# Mutating a minibinder against a ketosteroid isomerase-like protein

The target is a ketosteroid isomerase-like protein from the Terrabacteria group.

Target sequence: MAATGPNLIEEFAKYFNSGDLDGLVSLYEGGAAFIPEPGTVLTDAAGLRAALQAFLDTKGTASIVSTTETVNGDLALTHSHWRIDIPGGGVLEHTSAEVTRRQADGTWRYVIDNPFGGAVLG

Starting binder: SEEKEKIKREIREVLLRFLRSSGESLEDFVKNPNKAFFEVAGSLARIGVEYGISAEAIREYFFEVLKEEASQ

This is the structural model for those sequences.
Amino acid sequence: MAATGPNLIEEFAKYFNSGDLDGLVSLYEGGAAFIPEPGTVLTDAAGLRAALQAFLDTKGTASIVSTTETVNGDLALTHSHWRIDIPGGGVLEHTSAEVTRRQADGTWRYVIDNPFGGAVLG
Amino acid sequence: SEEKEKIKREIREVLLRFLRSSGESLEDFVKNPNKAFFEVAGSLARIGVEYGISAEAIREYFFEVLKEEASQ
Repeated sequence: MAATGPNLIEEFAKYFNSGDLDGLVSLYEGGAAFIPEPGTVLTDAAGLRAALQAFLDTKGTASIVSTTETVNGDLALTHSHWRIDIPGGGVLEHTSAEVTRRQADGTWRYVIDNPFGGAVLG
Repeated sequence: SEEKEKIKREIREVLLRFLRSSGESLEDFVKNPNKAFFEVAGSLARIGVEYGISAEAIREYFFEVLKEEASQ
């Protein structure tokens, strides 16, 4: 279900933690840019779905430490400090960068999603 | 197979690029392979779509590549 506010990270974490791939995909506009690592951009539906499934396959549990948002009209820039606890003891923390857009029905969807916050490849 | 080795070469390129850019050590990746996989999973998924292979197979190939690099 698309979110009614510009920051989608709580909905993302909910779907991620329940293994709900369709829910995750529903948070994105058609053609949204997904950045799985610096320098790589996926804009096709199959690519996005495959990337989200690969993240789900790690069986990690997401928690959200903090967020910020800046809204300008129908666009918002959000940052989310997230944490993933992975079975077998691995823990990851990063700060994301996301751009969301208000839809005609008043809900918001991702148009750019960069889970690693735009880290620069050397 | 010849296709498997081609896929593994592409996976290796992703791994080595990530280690260079992140400053993460191969030693730490070997100690925490599921964490390592999570960090590159999105890029590896693209390779899976390109070659029409499952996410499970891509993950298995990544673990093989990681083990091979650690033995260098």

All structures and binding outcomes here are predictions from modelled interfaces, not measurements.

## 1. G42W

G42W, in binder helix 3, sharply decreases predicted affinity relative to the starting design. Gly42 only grazes target Pro36, Leu42, Ala51 and Phe55, and the tryptophan mutant has no reliable placement on the target. The helix probably lies too close to the surface here to admit an indole ring. The starting design remains the incumbent.

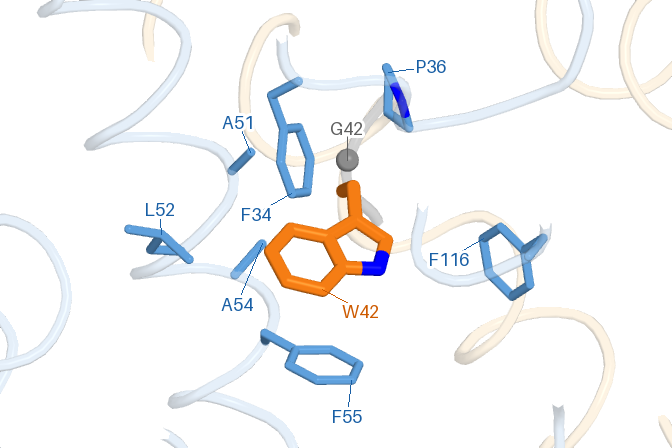
G42W, with the old residue in gray, the new one in orange and target residues, including Pro36, Ala51 and Phe55, in blue. The close-ups each come from a single predicted structure, whose polar contacts are dashed; some don't hold up in repeat predictions, and the text doesn't count them.

## 2. F38E

With F38E, also in helix 3, predicted affinity is far lower. Binder Phe38 nestles among target Phe55, Thr58, Trp82, Ile84, Ile86 and Leu92, whereas the mutant yields no trustworthy complex. Burying a carboxylate in this largely hydrophobic pocket would likely cost hydration with little in return. Phe38 stays.

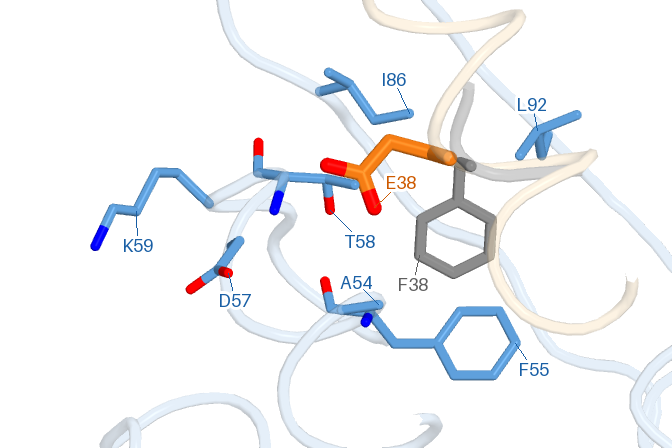
F38E, overlaid on the incumbent's pose, with target Phe55, Thr58, Ile86 and Leu92.

## 3. F18R, S21Y and K35R

Together, F18R and S21Y in helix 1 and K35R in helix 3 increase predicted affinity. Neither Phe18 nor Ser21 holds a consistent contact with the target. Now Arg18 hydrogen-bonds to target His94 and leans on Phe116, while Tyr21 lies against target Pro38 and Leu121. Arg35 keeps the lysine's contact with target Leu92 but trades Ile86 and Gly90 for Gly89.

Nearby, binder Asn32 reaches target Gly89, and binder Asn34 meets target Thr58 and hydrogen-bonds to its backbone. The broader interface may explain the gain, though no single mutation can be credited. This mutant becomes the incumbent.

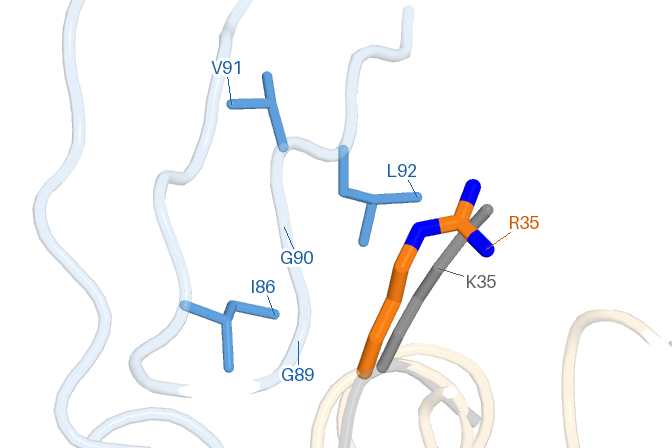
K35R beside target Ile86, Gly89, Gly90, Val91 and Leu92.

## 4. N34F

Predicted affinity decreases steeply with N34F in helix 3. Binder Asn34 hydrogen-bonds to the backbone of target Thr58 and rests against Thr58 and Ile86; with phenylalanine, the binder's position is uncertain. A phenyl ring cannot make that bond and may be too large for the pocket's rim. The incumbent stands.

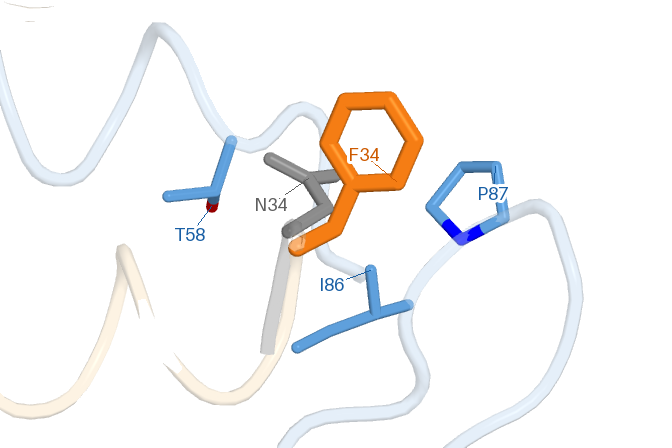
N34F with target Thr58, Ile86 and Pro87.

## 5. R18Y

R18Y in helix 1 leaves predicted affinity about the same. Tyrosine gives up the arginine's hydrogen bond to target His94 and its contact with Phe116. Binder Asn32 and Arg35 also leave target Gly89, while binder Phe38 picks up target Phe116. The Arg18 contacts seem either minor or replaceable. The incumbent keeps Arg18.

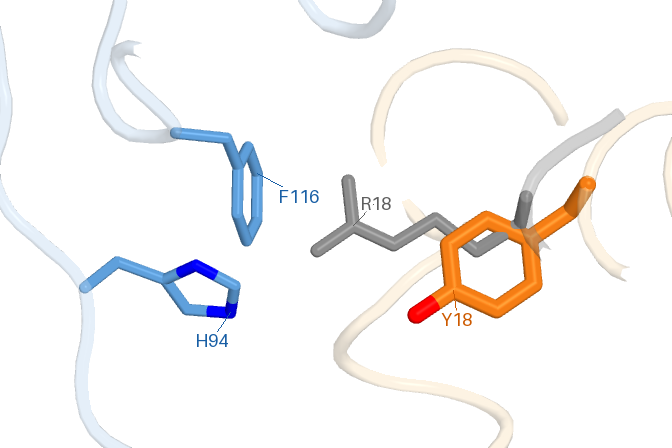
R18Y near target His94 and Phe116.

## 6. R17H

Predicted affinity is lower with R17H in helix 1. Binder Arg17 forms a salt bridge with target Glu37, but histidine merely brushes Glu37 and Pro38. Being shorter and mostly uncharged, it probably cannot replace the ion pair. The mutation is dropped.

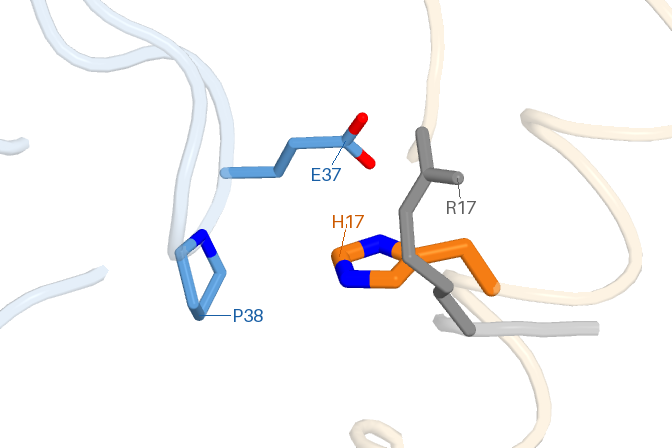
R17H with target Glu37 and Pro38.

## 7. A41S

A41S in helix 3 decreases predicted affinity. The methyl of binder Ala41 sits against target Ala54 and Phe55, and serine retains only Ala54. Binder Asn34 also loses its hydrogen bond to target Thr58 and its packing with Thr58 and Ile86. A hydroxyl may suit this nonpolar patch poorly and nudge the helix. Ala41 stays.

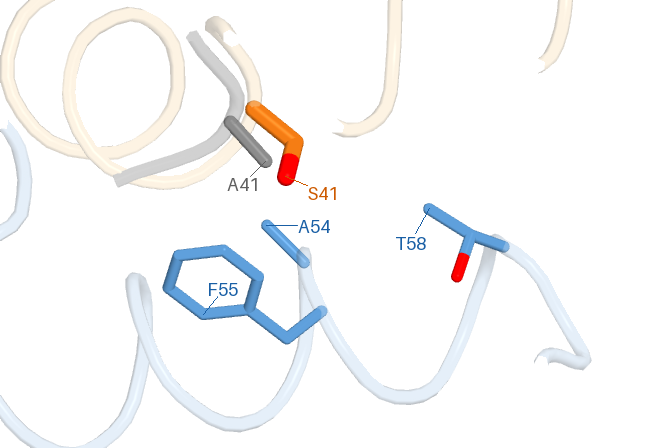
A41S facing target Ala54, Phe55 and Thr58.

## 8. F37Q

With F37Q in helix 3, predicted affinity is essentially unchanged. Binder Phe37 rests on target Thr58, which glutamine hardly reaches. Binder Asn34 moves from target Thr58 to a hydrogen bond with the Pro87 backbone, and binder Phe38 gains target Phe116. These shifts may compensate, or the ring may contribute little. The incumbent is retained.

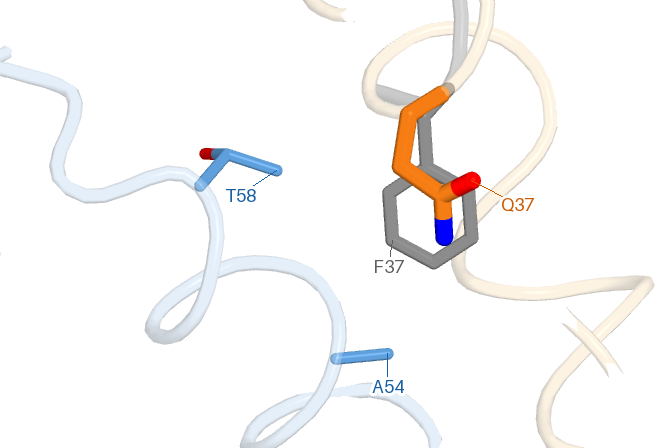
F37Q beside target Ala54 and Thr58.

## 9. N32S

N32S, in the binder loop before helix 3, makes little difference to predicted affinity. Asparagine contacts target Gly89, while the shorter serine only skims Gly88 and Gly89. This loop contact appears to count for little, and the mutation is not adopted.

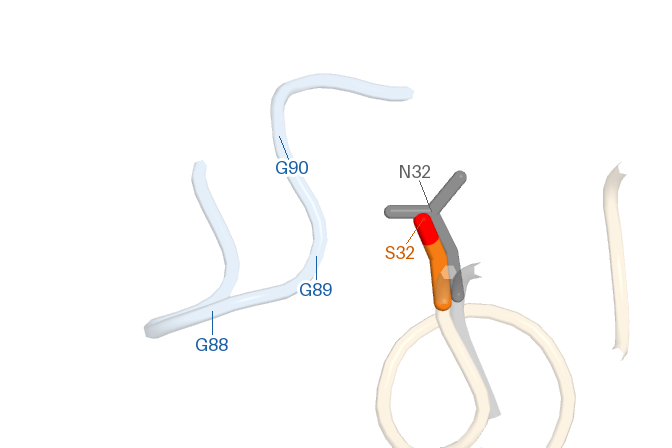
N32S near target Gly88, Gly89 and Gly90.

## 10. E39L

Predicted affinity increases with E39L in helix 3. Binder Glu39 lies against target Leu92 and hydrogen-bonds to His94. Leucine gives up that bond, keeps Leu92 and adds Phe116, suggesting that nonpolar packing is worth more here than the polar contact.

Binder Arg18 meanwhile releases target Phe116, binder Asn32 leaves target Gly89, and binder Arg35 shifts from target Gly89 to Gly90. E39L joins the incumbent.

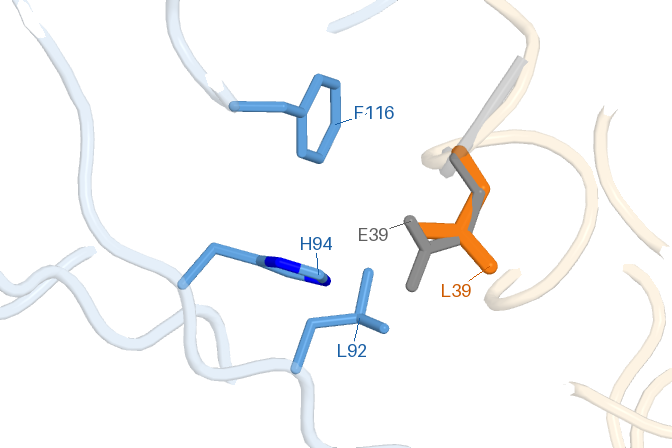
E39L with target Leu92, His94 and Phe116.

## 11. Y21S, R35K and L39E

Y21S, R35K and L39E restore three starting residues, and predicted affinity is much lower. Ser21 loses the tyrosine's contact with target Pro38. Lys35 keeps target Leu92 but lacks the arginine's Gly90 contact and its hydrogen bond to the Val91 backbone. Glu39 regains the bond to target His94 and loses Phe116. Binder Asn34 and Phe37 also part from target Thr58 and Ala54, respectively.

Only F18R separates this mutant from the start, so it cannot sustain the gains alone. How the loss divides among the reversions is unresolved, and none is kept.

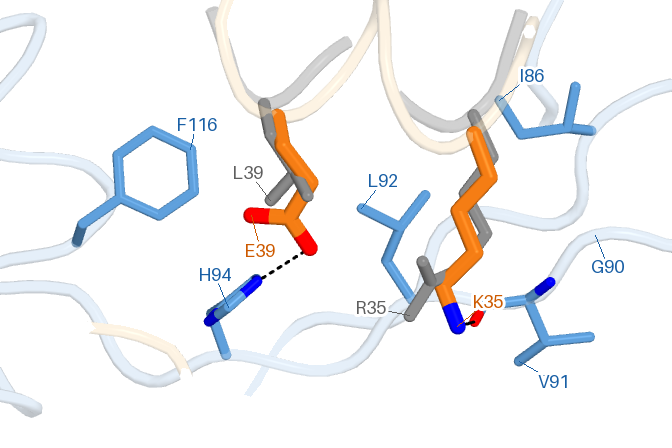
R35K and L39E with target Gly90, Val91, Leu92, His94 and Phe116.

## 12. F38L

F38L decreases predicted affinity. Leucine still meets target Phe55, Thr58, Ile84 and Leu92 but misses Trp82 and Ile86. Binder Arg35 picks up target Ile86, while binder Asn34 loses target Thr58 and Ile86. Hydrophobicity alone seems insufficient, as the larger, flat ring probably fills the pocket better. The incumbent keeps Phe38.

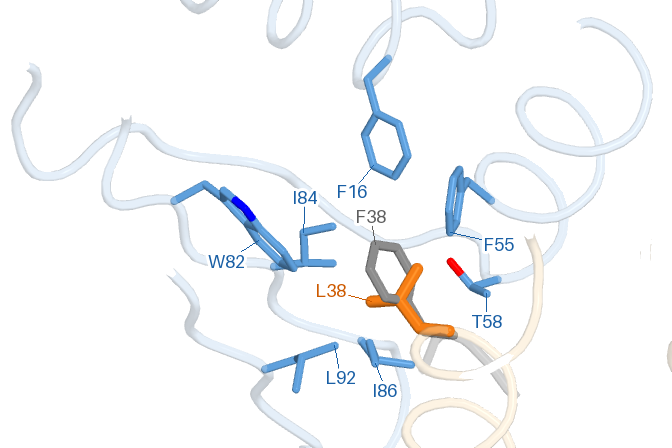
F38L among target Phe55, Trp82, Ile84, Ile86 and Leu92.

## 13. R35M

The R35M mutant has lower predicted affinity. Methionine preserves the contact with target Leu92 but loses Gly90 and the hydrogen bond to the Val91 backbone. Binder Asn34 again separates from target Thr58 and Ile86. Arginine likely suits this site because it combines an aliphatic stem for packing with a tip that donates hydrogen bonds. Arg35 stays.

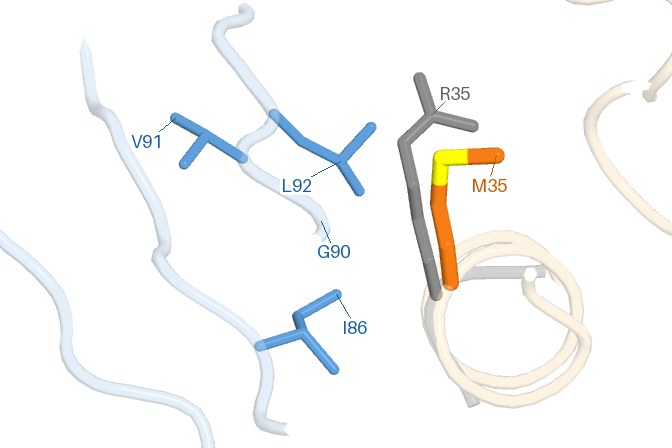
R35M beside target Ile86, Gly90, Val91 and Leu92.

## 14. R17Q

R17Q brings a large decrease in predicted affinity. The salt bridge to target Glu37 disappears, and glutamine finds no lasting partner. Binder Asn32 and Arg35 regain target Gly89, with Arg35 leaving target Gly90. Taken with R17H, this points to a need for a long, positive side chain, although the contacts do not clearly explain the size of this drop. The incumbent is unchanged.

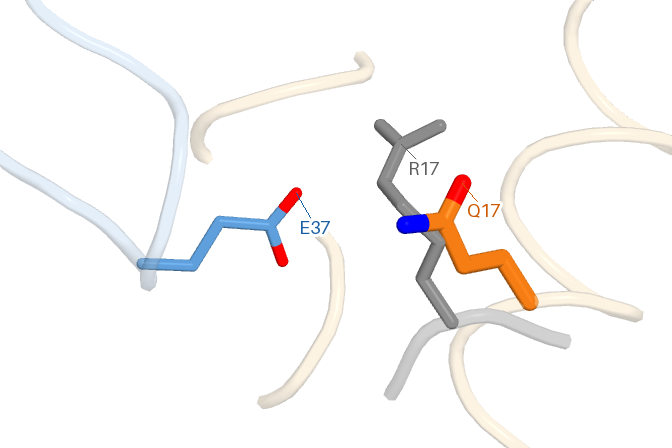
R17Q with target Glu37.

## 15. G48M

With G48M in helix 3, predicted affinity is higher. Binder Gly48 has no persistent target contact, whereas methionine reaches target Ala50. Binder Tyr21 adds target Glu37, and Ala55 in binder helix 4 settles against target Gln53 and Ala54, though binder Arg46 leaves target Leu42.

The gain may come from covering more of the target helix, and replacing glycine could also steady the binder's own helix. This mutant is the new incumbent.

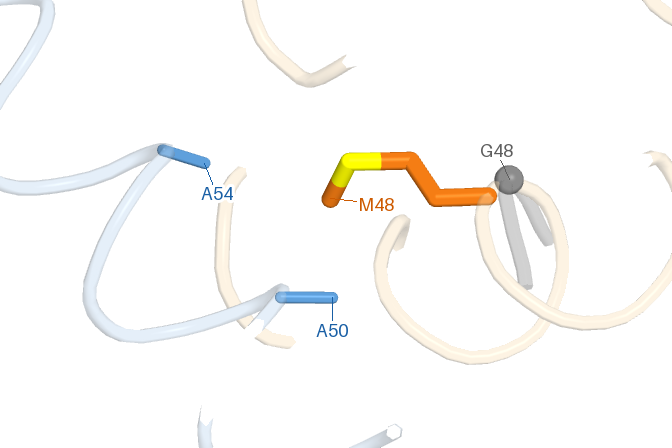
G48M with target Ala50 and Ala54.

## 16. R17E, F38I and A55E

Combining R17E, F38I and A55E, in helices 1, 3 and 4, greatly decreases predicted affinity. No dependable bound arrangement emerges, so only the old contacts offer clues. Glu17 could repel target Glu37, Ile38 may fit poorly where phenylalanine reaches target Phe16 and Trp82, and Glu55 adds bulk and charge beside target Gln53 and Ala54. Their effects cannot be separated, and all are discarded.

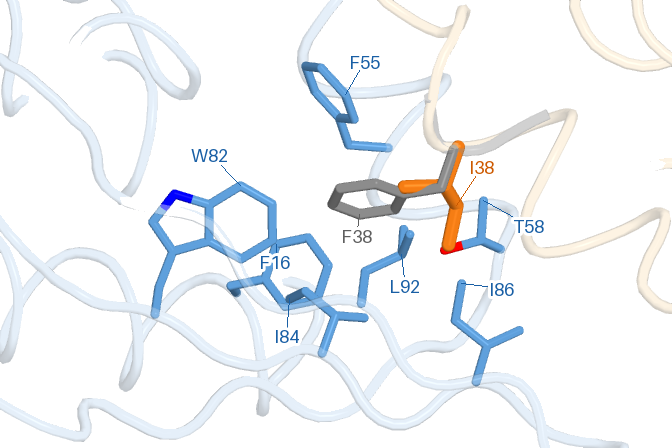
F38I, superimposed on the incumbent's pose, among target Phe16, Phe55, Trp82, Ile84 and Leu92.

## 17. Y51H

Predicted affinity holds roughly steady with Y51H in helix 3. Neither side chain consistently engages the target, which probably explains the tolerance. Tyr51 is retained.

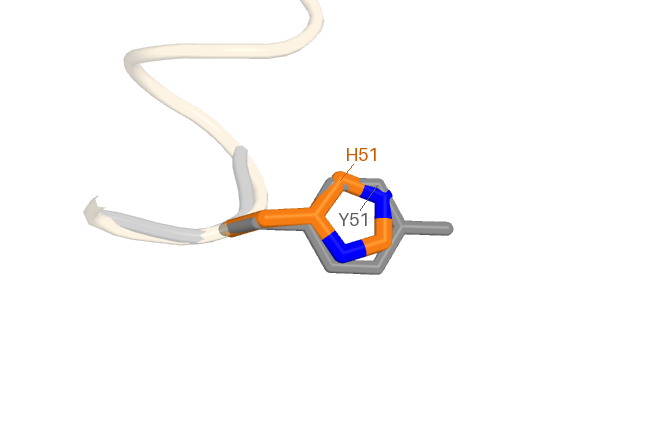
Y51H, with no target residue near enough to be shown.

## 18. A41W

For A41W, predicted affinity is far lower. Binder Ala41 fits against target Ala54 and Phe55, but the tryptophan mutant cannot be placed with confidence, plausibly because of crowding. Alongside A41S, this suggests a site for a residue that is both small and nonpolar. The incumbent stands.

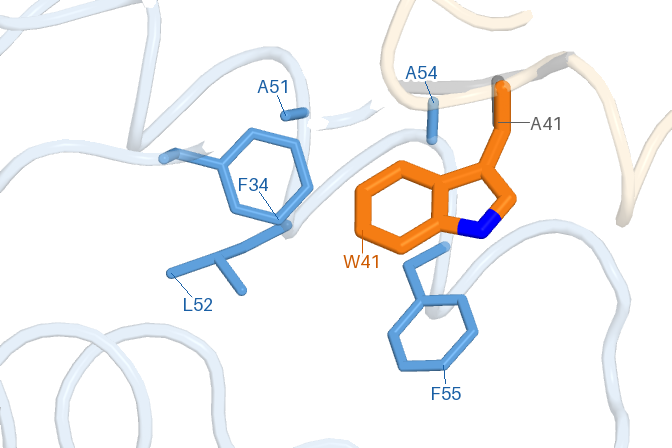
A41W with target Phe34, Ala51, Leu52, Ala54 and Phe55.

## 19. S43N

S43N in helix 3 decreases predicted affinity. Both side chains hydrogen-bond to target Glu37, and asparagine also presses against it, so the contacts do not explain the loss. Ser43 stays.

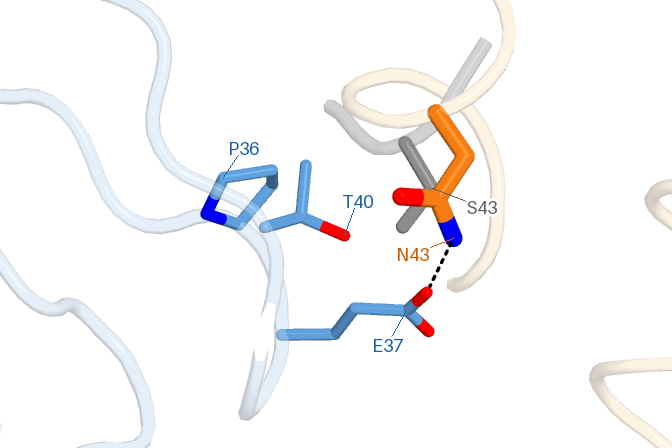
S43N near target Pro36, Glu37 and Thr40.

## The final design and what the predictions favor

The best design is mutant 15, carrying F18R, S21Y, K35R, E39L and G48M. Its predicted affinity is far higher than that of the start, and its interface is modelled with confidence.

Final binder: SEEKEKIKREIREVLLRRLRYSGESLEDFVKNPNRAFFLVAGSLARIMVEYGISAEAIREYFFEVLKEEASQ

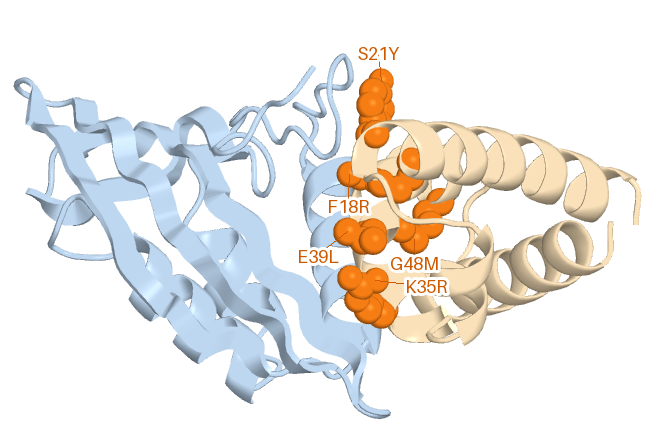
The final complex, with the target in pale blue, the binder in pale orange and side chains that differ from the start as orange spheres.

The predictions favor a binder whose helix 3 seats Phe38 in the target pocket formed by Phe16, Phe55, Thr58, Trp82, Ile84, Ile86 and Leu92. Small binder residues, Ala41 and Gly42, appear to let that helix lie close. Nonpolar side chains extend the interface, with Leu39 against target Leu92 and Phe116, and Met48 against target Ala50.

Around this core, the models favor binder Arg17 and Ser43 paired with target Glu37, and binder Asn34 and Arg35 hydrogen-bonded to the target backbone at Thr58 and Val91, respectively. Binder Tyr21 on target Pro38 may help, but it is never tested alone. Binder positions 18, 32, 37 and 51 each tolerate the one substitution tried against the residue retained there.

The predictions argue against bulky residues at binder positions 41 and 42, a polar one at 41, and a charged or smaller replacement for Phe38. They also disfavor removing the positive charge at 17, putting nonpolar residues at 34 or 35, and enlarging Ser43 to asparagine.